The target is a putative pre-16S rRNA nuclease from Eubacteriales.

Target sequence: MRVLGIDYGDRRIGVSVSDAFGWTASSLGFIDVKKYKNEVFDIIGQYIKEYQTETIVVGYPLNMNGTKGPRAEITDLFITQLTEKFPDIKTVKWDERLTTVAAGRIMRDLNISSRRKGVKDEIAAVLILQSYLDSIIIKEEKNNGE

Starting minibinder sequence: MRERLEKIYRKLKKERKKNNALRGAYLFAKALLELGIEPPDEALLDAMEELLDSGGKDLEAEDALAEAFEKYDKKVRREIRRFVRRQ

Predicted complex (target, then binder):
Amino acid sequence: MRVLGIDYGDRRIGVSVSDAFGWTASSLGFIDVKKYKNEVFDIIGQYIKEYQTETIVVGYPLNMNGTKGPRAEITDLFITQLTEKFPDIKTVKWDERLTTVAAGRIMRDLNISSRRKGVKDEIAAVLILQSYLDSIIIKEEKNNGE
Amino acid sequence: MRERLEKIYRKLKKERKKNNALRGAYLFAKALLELGIEPPDEALLDAMEELLDSGGKDLEAEDALAEAFEKYDKKVRREIRRFVRRQ
């Protein structure tokens, strides 16, 4: 079983997947929303089937002060649609306030042009999922350390 | 089983950058060797070889490897996870 990570956006959706251990995340690329408007959930469904996914982690774009903004509201709509299409899938909202900034910094440090479409979205999806995976391991160790 | 694990580790080390499954298997083998932990049985080694043979594309082999990891006791699993996170 493998976990999917999603960086949702109006133009591009970054997608990532965990290994079978839940140790590390890697990129599955991005979905161009304008190009695949009516096929977005079919593409996600293909990933769910291929990786036998039971959990999808979706980046949740709160304002830096922790309040909900228009991007969070759009993400909530996406999550509602995801739940309707895949009712057996657990959906997890994951705070992305620091991961999007980190993705941009990684691109600059590696001299990756911001004009390369989808790369920032892919990096963000990996960082979102990796942060979630790290948190699960810490939580499980705490519960098992009784 | 240690000698077989060492041979598998050397192959995994060469292949580890090809994909996430091979990287995970590499880190697992590295942890077992460096921590002095024995494989729980031959099924772990079989799964690593199947994963290598498929170039990391055999998802069932990776699942079998994850199942082998779950055969370790909680304390051993924690040690392996901690080692892997430091890499």

All the structures and binding effects described here come from prediction, not from measurement.

## Mutant 1: around the aromatic contacts

Can R23E/F28I/L65Y/V84L be regarded as beneficial for engaging the target? No, it is predicted to be highly detrimental, so the starting design remains the template. In that design, binder Phe28, Leu65 and Val84 between them cover target Phe21 and Trp23, while binder Arg23 grazes target Thr24. The mutant cannot be placed reliably on the target. Reshaping three hydrophobic side chains may spoil the fit around the two rings, but no single change can be blamed.

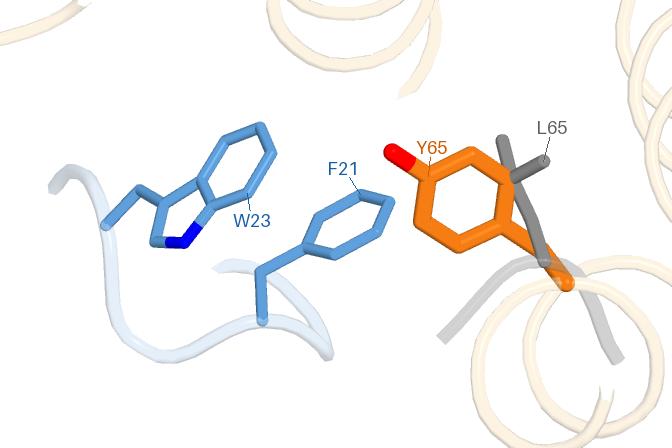
L65Y near target Phe21 and Trp23, overlaid on the template's pose, with the old side chain gray, the new one orange and target residues blue. The close-ups each come from a single predicted structure, whose polar contacts are dashed; the description keeps to bonds found in a majority of the models.

## Mutant 2: position 63

Relative to the template, is D63L a tighter or a looser binder? Far looser, by prediction. Binder Asp63, on helix 4, forms a salt bridge with target Arg2, and with leucine there the complex has no dependable arrangement. Leucine is similar in size but uncharged, which suggests that the charge pairing is an important anchor.

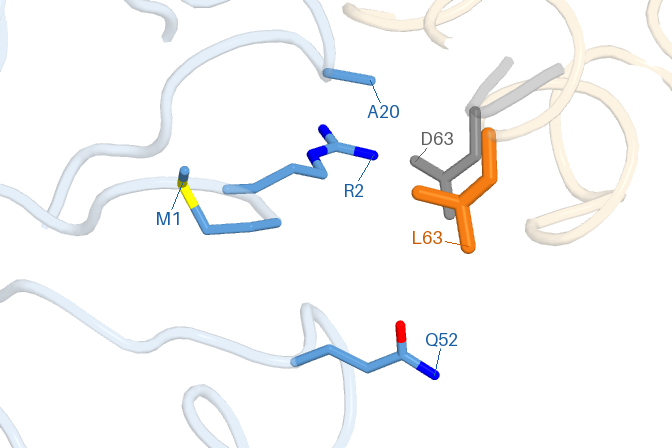
D63L beside target Met1, Arg2, Ala20 and Gln52.

## Mutant 3: position 59 and helix 5

Following L59Q/I80W/R81F/R85N, how does the binder compare with the template? It is predicted to bind much worse. Binder Leu59 lies against target Arg2 and hydrogen-bonds to it through the backbone, binder Ile80 meets target Trp23, and the two replaced arginines make only glancing contact. Tryptophan might crowd target Trp23, but the mutant's placement is too uncertain to tell.

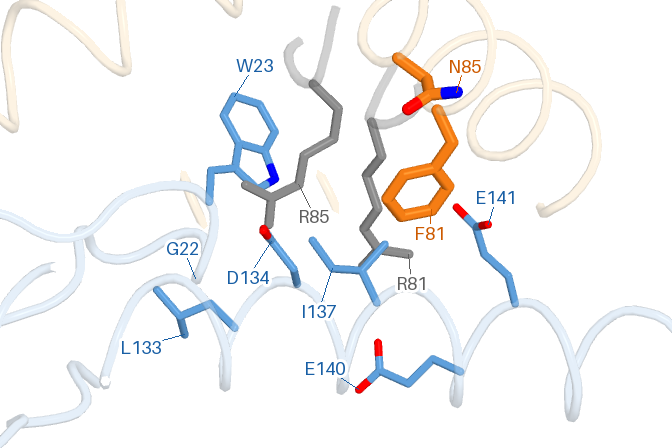
R85N and R81F overlaid on the template's pose, near target Trp23, Asp134, Ile137 and Glu140.

## Mutant 4: helices 4 and 5

If we make L59M/E62I/R78M/I80H, do we lose affinity? Yes, predicted affinity falls steeply, and no convincing complex emerges. Binder Glu62 normally forms a salt bridge with target Arg2 and a hydrogen bond to the backbone of target Ala20. Isoleucine's side chain can do neither, a plausible cause, although the other changes also alter residues touching target Arg2, Glu141 and Trp23.

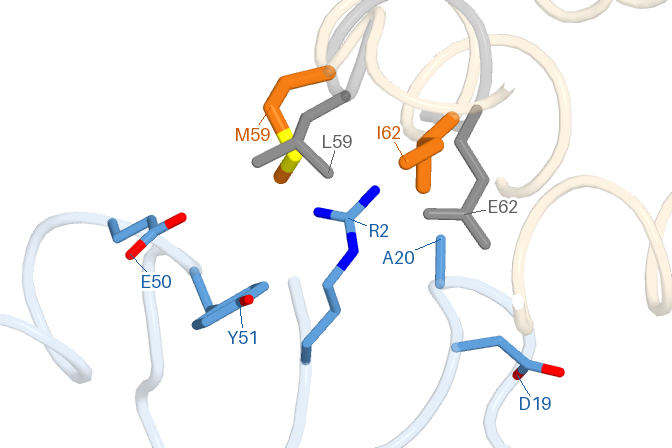
E62I and L59M overlaid on the template's pose, with target Arg2, Asp19, Ala20, Glu50 and Tyr51.

## Mutant 5: positions 20, 62 and 86

Is N20P/E62D/R86S expected to enhance or reduce affinity? It is expected to enhance it, and this mutant becomes the template. Binder Pro20 gives up the hydrogen bonds that asparagine makes to target Thr24, while binder Asp62 keeps the links to target Arg2 and Ala20. Position 86 has no lasting contact either way.

Elsewhere, binder Arg23 settles against target Thr24, binder Arg85 pairs with target Glu141 as binder Arg78 leaves it, and binder Phe69 loses touch with target Phe21. The gain may reflect this rearrangement and cannot be assigned to one change.

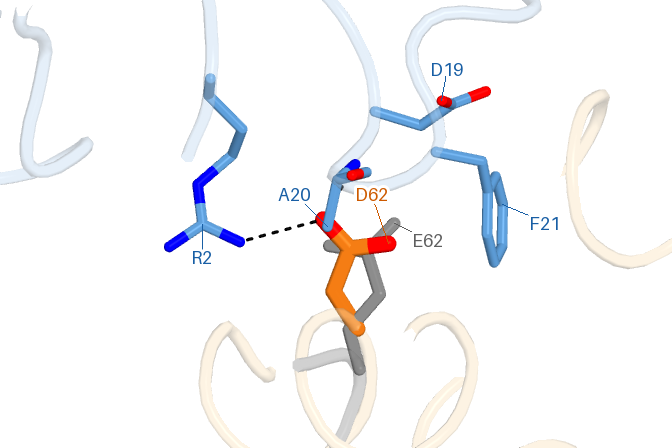
E62D with target Arg2, Asp19, Ala20 and Phe21.

## Mutant 6: helices 1, 3 and 5

Does K7R/L44M/L51F/K74T leave binding increased, decreased or unchanged? Predicted binding is increased, and all four changes enter the template. None of the new side chains holds a steady contact with the target, and binder Thr74 drops the lysine's contact with target Asn144. Binder Phe69 does regain target Phe21. Altered packing within the binder could be responsible, but the contacts offer no direct explanation.

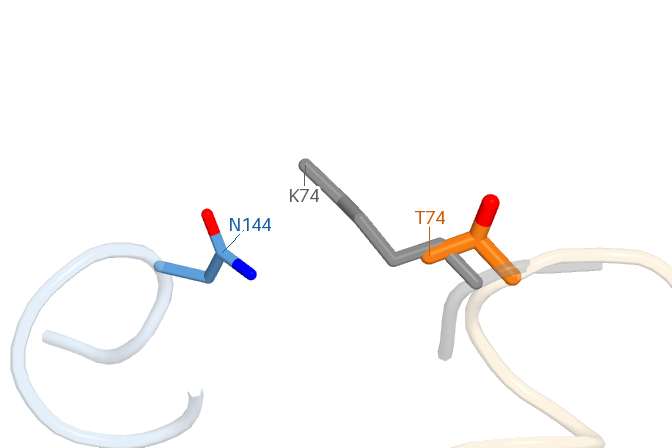
K74T near target Asn144.

## Mutant 7: positions 28, 63, 69 and 81

Can F28D/D63Q/F69V/R81K be considered helpful for binding? No, it is predicted to be very harmful, leaving no trustworthy bound structure. Binder Phe28 and Phe69 both nestle against target Phe21 and Trp23, whereas binder Arg81 only skims that tryptophan. Aspartate would put charge into this greasy cluster, valine would fill less of it, and neutral Gln63 cannot keep the salt bridge to target Arg2. Any of these could contribute.

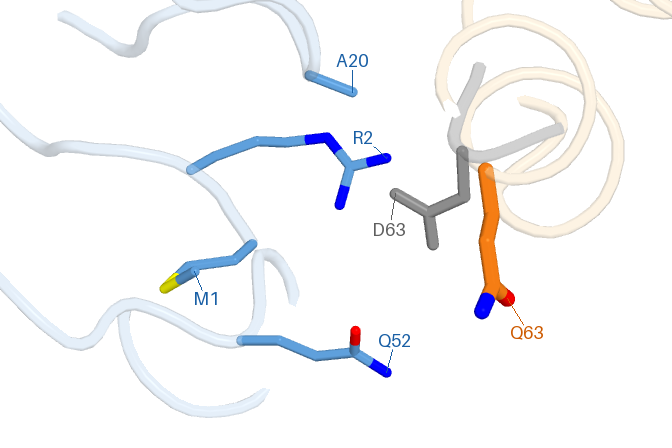
D63Q overlaid on the template's pose, with target Met1, Arg2, Ala20 and Gln52.

## Mutant 8: position 62

Does D62E bind more tightly or more loosely than the template? More tightly, as modelled, and the change is carried forward. The restored binder Glu62 keeps the salt bridge to target Arg2 and the hydrogen bond to the Ala20 backbone, and now also rests against target Asp19. Its extra methylene probably gives a more comfortable reach. This suggests that mutant 5 gained despite its shorter acid.

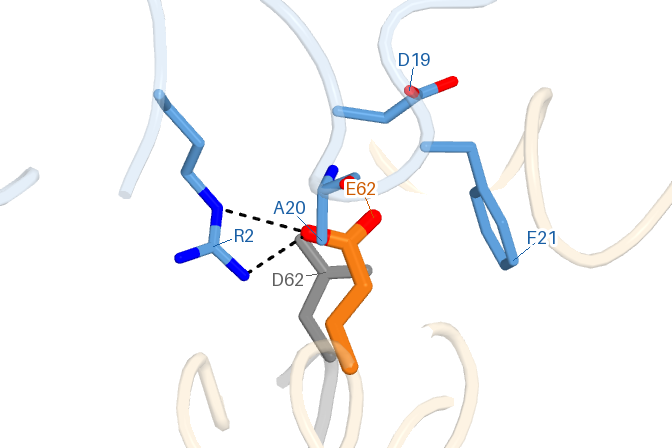
D62E with target Arg2, Asp19, Ala20 and Phe21.

## Mutant 9: position 3

After E3K, how does binding compare with the template's? It is predicted to be comparable, and the change is not kept. This helix 1 position has no steady target contact with either charge. New contacts appear along binder helix 5, including a salt bridge from Arg81 to target Glu140, but they seem to add little.

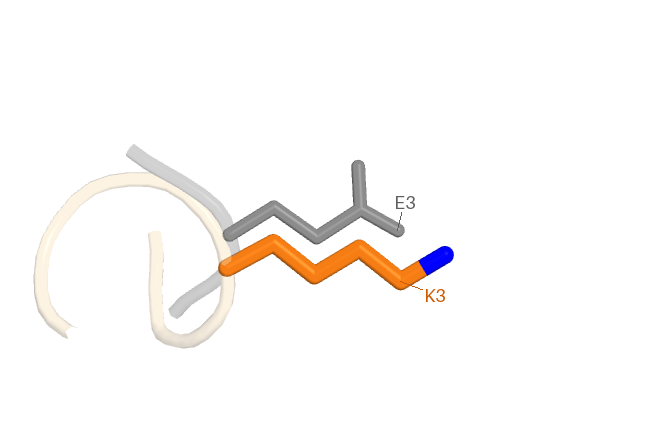
E3K, with no target residue close enough to be drawn.

## Mutant 10: helix 2 and position 66

Does making R23T/G24V/F28W/A66Y cost affinity? Yes, computed affinity drops sharply. Binder Val24 presses on target Asp19, Phe21 and Trp23, which glycine only brushes, and binder Tyr66 keeps alanine's contacts with target Ala20 and Phe21. However, binder Trp28 loses target Trp23, binder Thr23 hardly reaches target Thr24, and binder Leu59 leaves target Glu50. The added bulk may prop apart surfaces that otherwise fit closely.

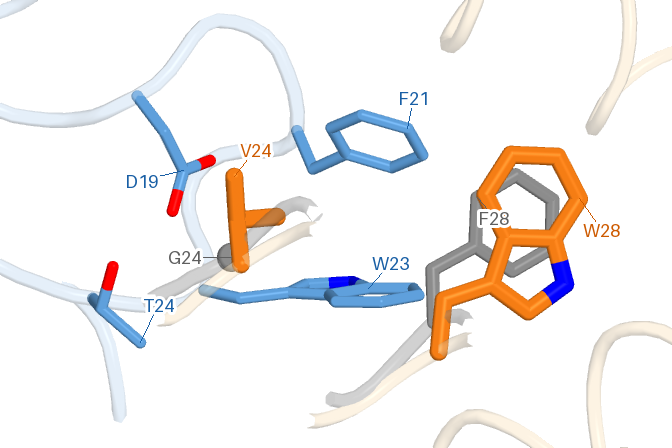
G24V and F28W with target Asp19, Phe21, Trp23 and Thr24.

## Mutant 11: positions 23, 62 and 84

Should R23V/E62S/V84A raise or lower affinity? It is expected to lower it greatly. Binder Ser62 loses the salt bridge to target Arg2 and the hydrogen bond to target Ala20. Binder Val23 makes only faint contact, though Ala84 still meets target Trp23. The binder shifts, with its Leu59 moving onto target Gln52 and losing its backbone bond to target Arg2. Removing the acidic anchor may be what lets it slide.

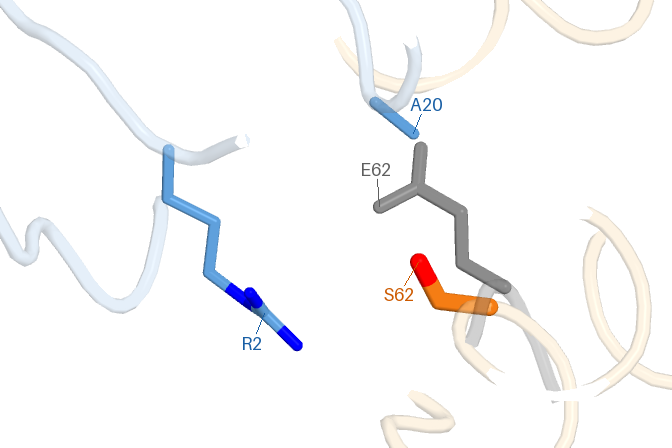
E62S near target Arg2 and Ala20, with the template overlaid on the mutant's pose.

## Mutant 12: positions 21, 59 and 78

Is binding increased, decreased or unchanged by A21S/L59K/R78Q? Decreased, according to the prediction. Binder positions 21 and 78 stay at the fringe of the interface. Binder Lys59 keeps leucine's contacts with target Arg2, Glu50 and Tyr51 and even adds a salt bridge to Glu50, so lost contacts do not explain the result. Placing a positive charge near target Arg2 may cost more than the new pairing returns.

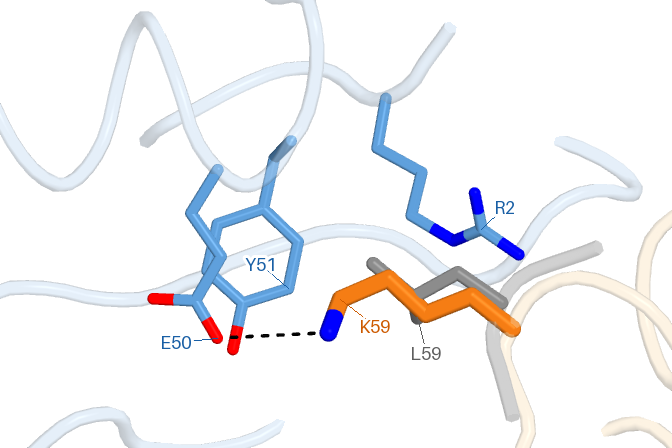
L59K with target Arg2, Glu50 and Tyr51.

## Mutant 13: position 23 and helix 4

With R23L/E62K/D63H/L65M, how does the binder measure up to the template? It is predicted to bind far worse, with no well-defined position on the target. Both acids that pair with target Arg2 are gone, and binder Lys62 would probably repel that arginine. The changes at binder Arg23 and Leu65, which contact target Thr24 and Phe21 respectively, cannot be judged separately.

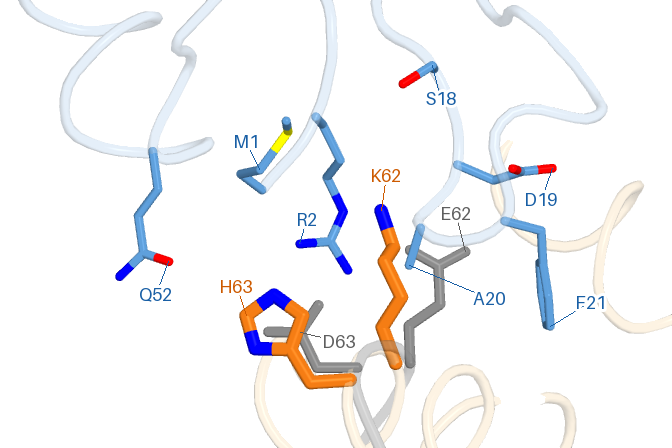
E62K and D63H overlaid on the template's pose, near target Arg2, Asp19, Ala20 and Phe21.

## Mutant 14: position 59

If we make L59E, is affinity lost? Yes, predicted affinity falls a long way. Binder Leu59 lies against target Arg2, Glu50 and Tyr51, whereas glutamate holds no stable contact, not even the backbone hydrogen bond to Arg2. Repulsion from target Glu50 and the loss of nonpolar surface are likely reasons. Being near an arginine evidently does not make every position suitable for an acid.

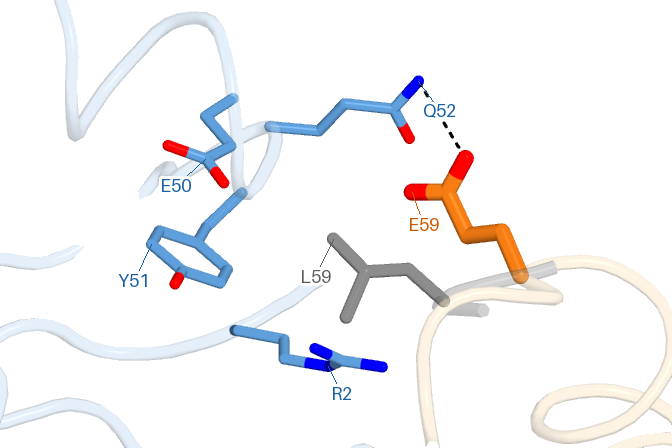
L59E with target Arg2, Glu50, Tyr51 and Gln52.

## Mutant 15: positions 21, 62, 78 and 82

Is A21F/E62R/R78M/R82Q likely to be affinity-enhancing or affinity-reducing? It is expected to be strongly reducing, and the bound arrangement becomes uncertain. Binder Ala21, Arg78 and Arg82 have only marginal contacts in the template. Suspicion therefore falls on E62R, which swaps a partner of target Arg2 for a like charge, though this mutant does not isolate it.

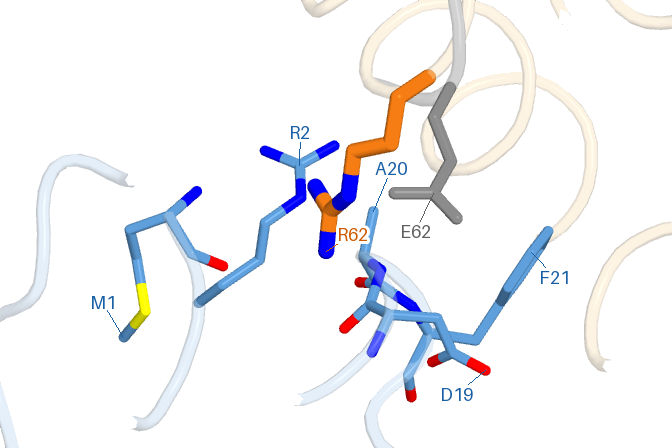
E62R overlaid on the template's pose, near target Arg2, Asp19, Ala20 and Phe21.

## Mutant 16: helix 2 and position 65

Does R23Y/G24E/F28Y/L65Y increase binding, decrease it or leave it alone? Modelled binding is greatly decreased, with no reliable complex to inspect. Binder Gly24 sits close to target Asp19, Phe21 and Trp23, where glutamate could bring both crowding and repulsion. Tyrosines at binder positions 28 and 65 would add hydroxyls to the hydrophobic contacts around target Phe21, and the Arg23 side chain that meets target Thr24 is also gone.

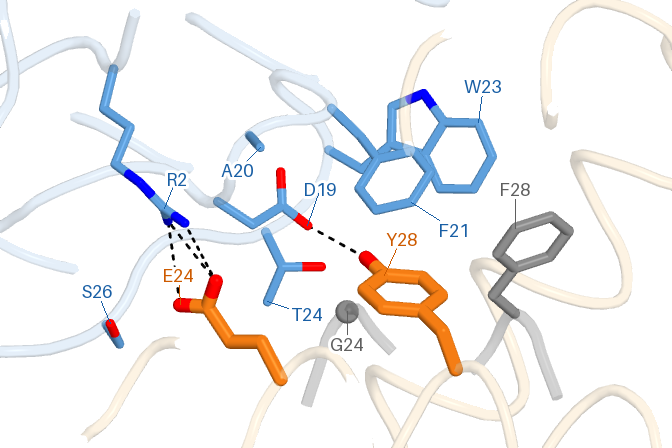
F28Y and G24E near target Asp19, Phe21, Trp23 and Thr24.

## Mutant 17: positions 24, 62 and 81

Can G24Y/E62G/R81T be counted as a benefit to binding? No, it is predicted to be severely detrimental. Binder Tyr24 leans on target Asp19 and Phe21, but binder Gly62 has no side chain to bond with target Arg2 or Ala20, and binder Arg23 comes away from target Thr24. Binder Thr81 stays peripheral. A new salt bridge from binder Arg82 to target Glu146 apparently cannot offset the missing acid, the bulk at position 24, or both.

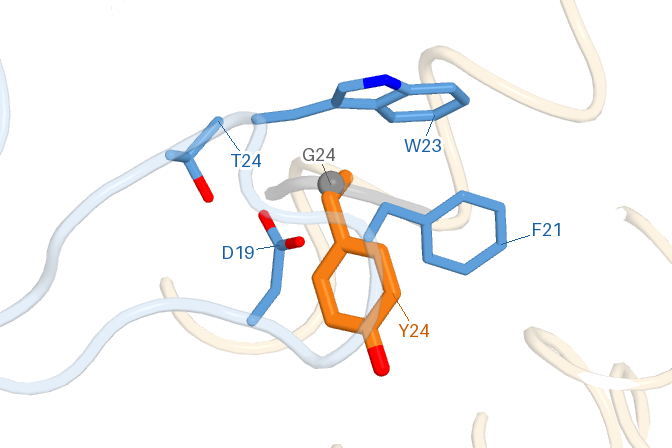
G24Y with target Asp19, Phe21, Trp23 and Thr24.

## Mutant 18: position 27

Compared with the template, is L27F tighter or looser? Neither: predicted affinity is about the same, and leucine stays. On helix 2, binder Phe27 makes fuller contact with target Thr24 than leucine does, and binder Arg23 gains a hydrogen bond to the backbone of target Ala25. This edge of the interface seems to have room for a ring without rewarding it.

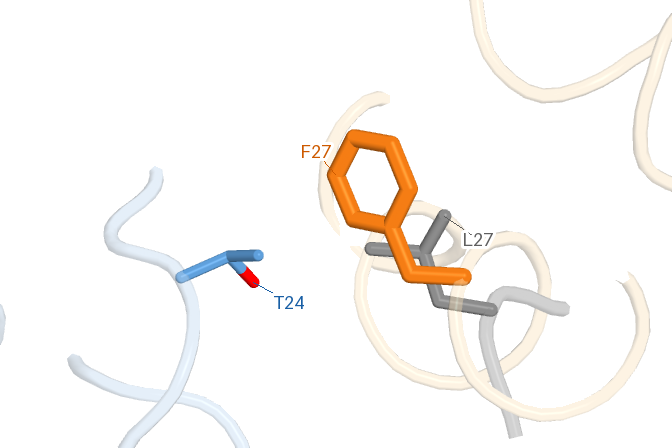
L27F beside target Thr24.

## Mutant 19: helix 2 and position 69

Following R23Y/L27D/F28Y/F69W, how does the binder fare against the template? Its predicted binding is much worse. Binder Tyr23 and Asp27 trade target Thr24 for a hydrogen bond to target Asp109 and a salt bridge to target Arg105, respectively. Binder Tyr28 and Trp69 still contact target Phe21 and Trp23. However, binder Val84 loses target Trp23, binder Leu59 loses target Glu50, and binder Glu62 sits near the like charge of target Asp19. The larger rings or the new polar contacts may distort the central fit.

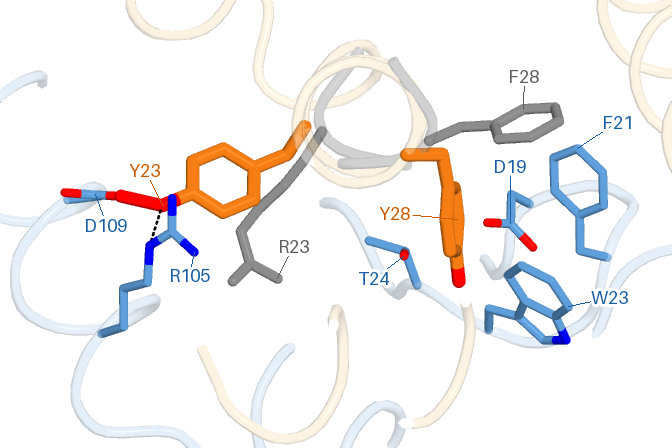
F28Y and R23Y near target Phe21, Trp23, Thr24, Arg105 and Asp109, with the template overlaid on the mutant's pose.

## The resulting design

Which design comes out best overall? Mutant 8, which is predicted to bind far better than the starting design and has a confidently modelled interface. It carries K7R/N20P/L44M/L51F/K74T/R86S, with position 62 back at its original glutamate.

Final sequence: MRERLERIYRKLKKERKKNPALRGAYLFAKALLELGIEPPDEAMLDAMEEFLDSGGKDLEAEDALAEAFEKYDTKVRREIRRFVRSQ

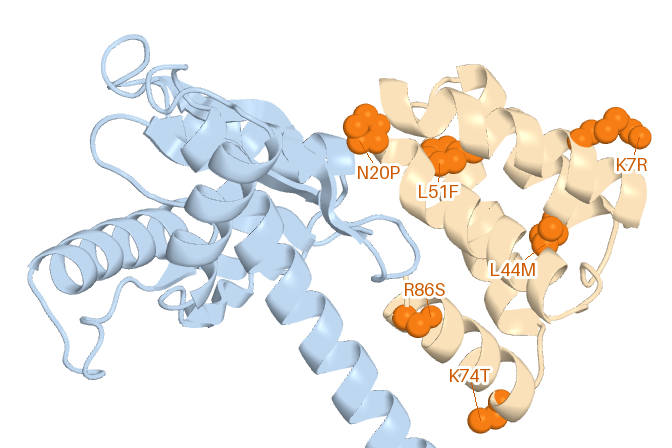
The whole final complex, with the target pale blue, the binder pale orange and the side chains that differ from the start as orange spheres.

What does this target want from a binder? The predictions favor two acids on binder helix 4 facing target Arg2: Asp63, and at position 62 a glutamate in preference to aspartate, which also bonds to the backbone of target Ala20. Nearby they favor a nonpolar Leu59, its backbone bonded to target Arg2 and its side chain against target Glu50 and Tyr51. Single changes support each of these three choices.

They also favor a close hydrophobic fit around target Phe21 and Trp23, supplied by binder Phe28, Leu65, Ala66, Phe69, Ile80 and Val84, with Gly24 leaving room. That evidence is less specific, because these positions change only in combinations. Binder Arg23 against target Thr24 and binder Arg85 paired with target Glu141 complete the rim.

The predictions disfavor removing or reversing either acidic charge, putting a charge at binder position 59, and combinations that add bulk or polarity around the target's two rings. Extra contacts at the rim bring no dependable predicted gain, and they do not rescue a design whose central contacts are disturbed.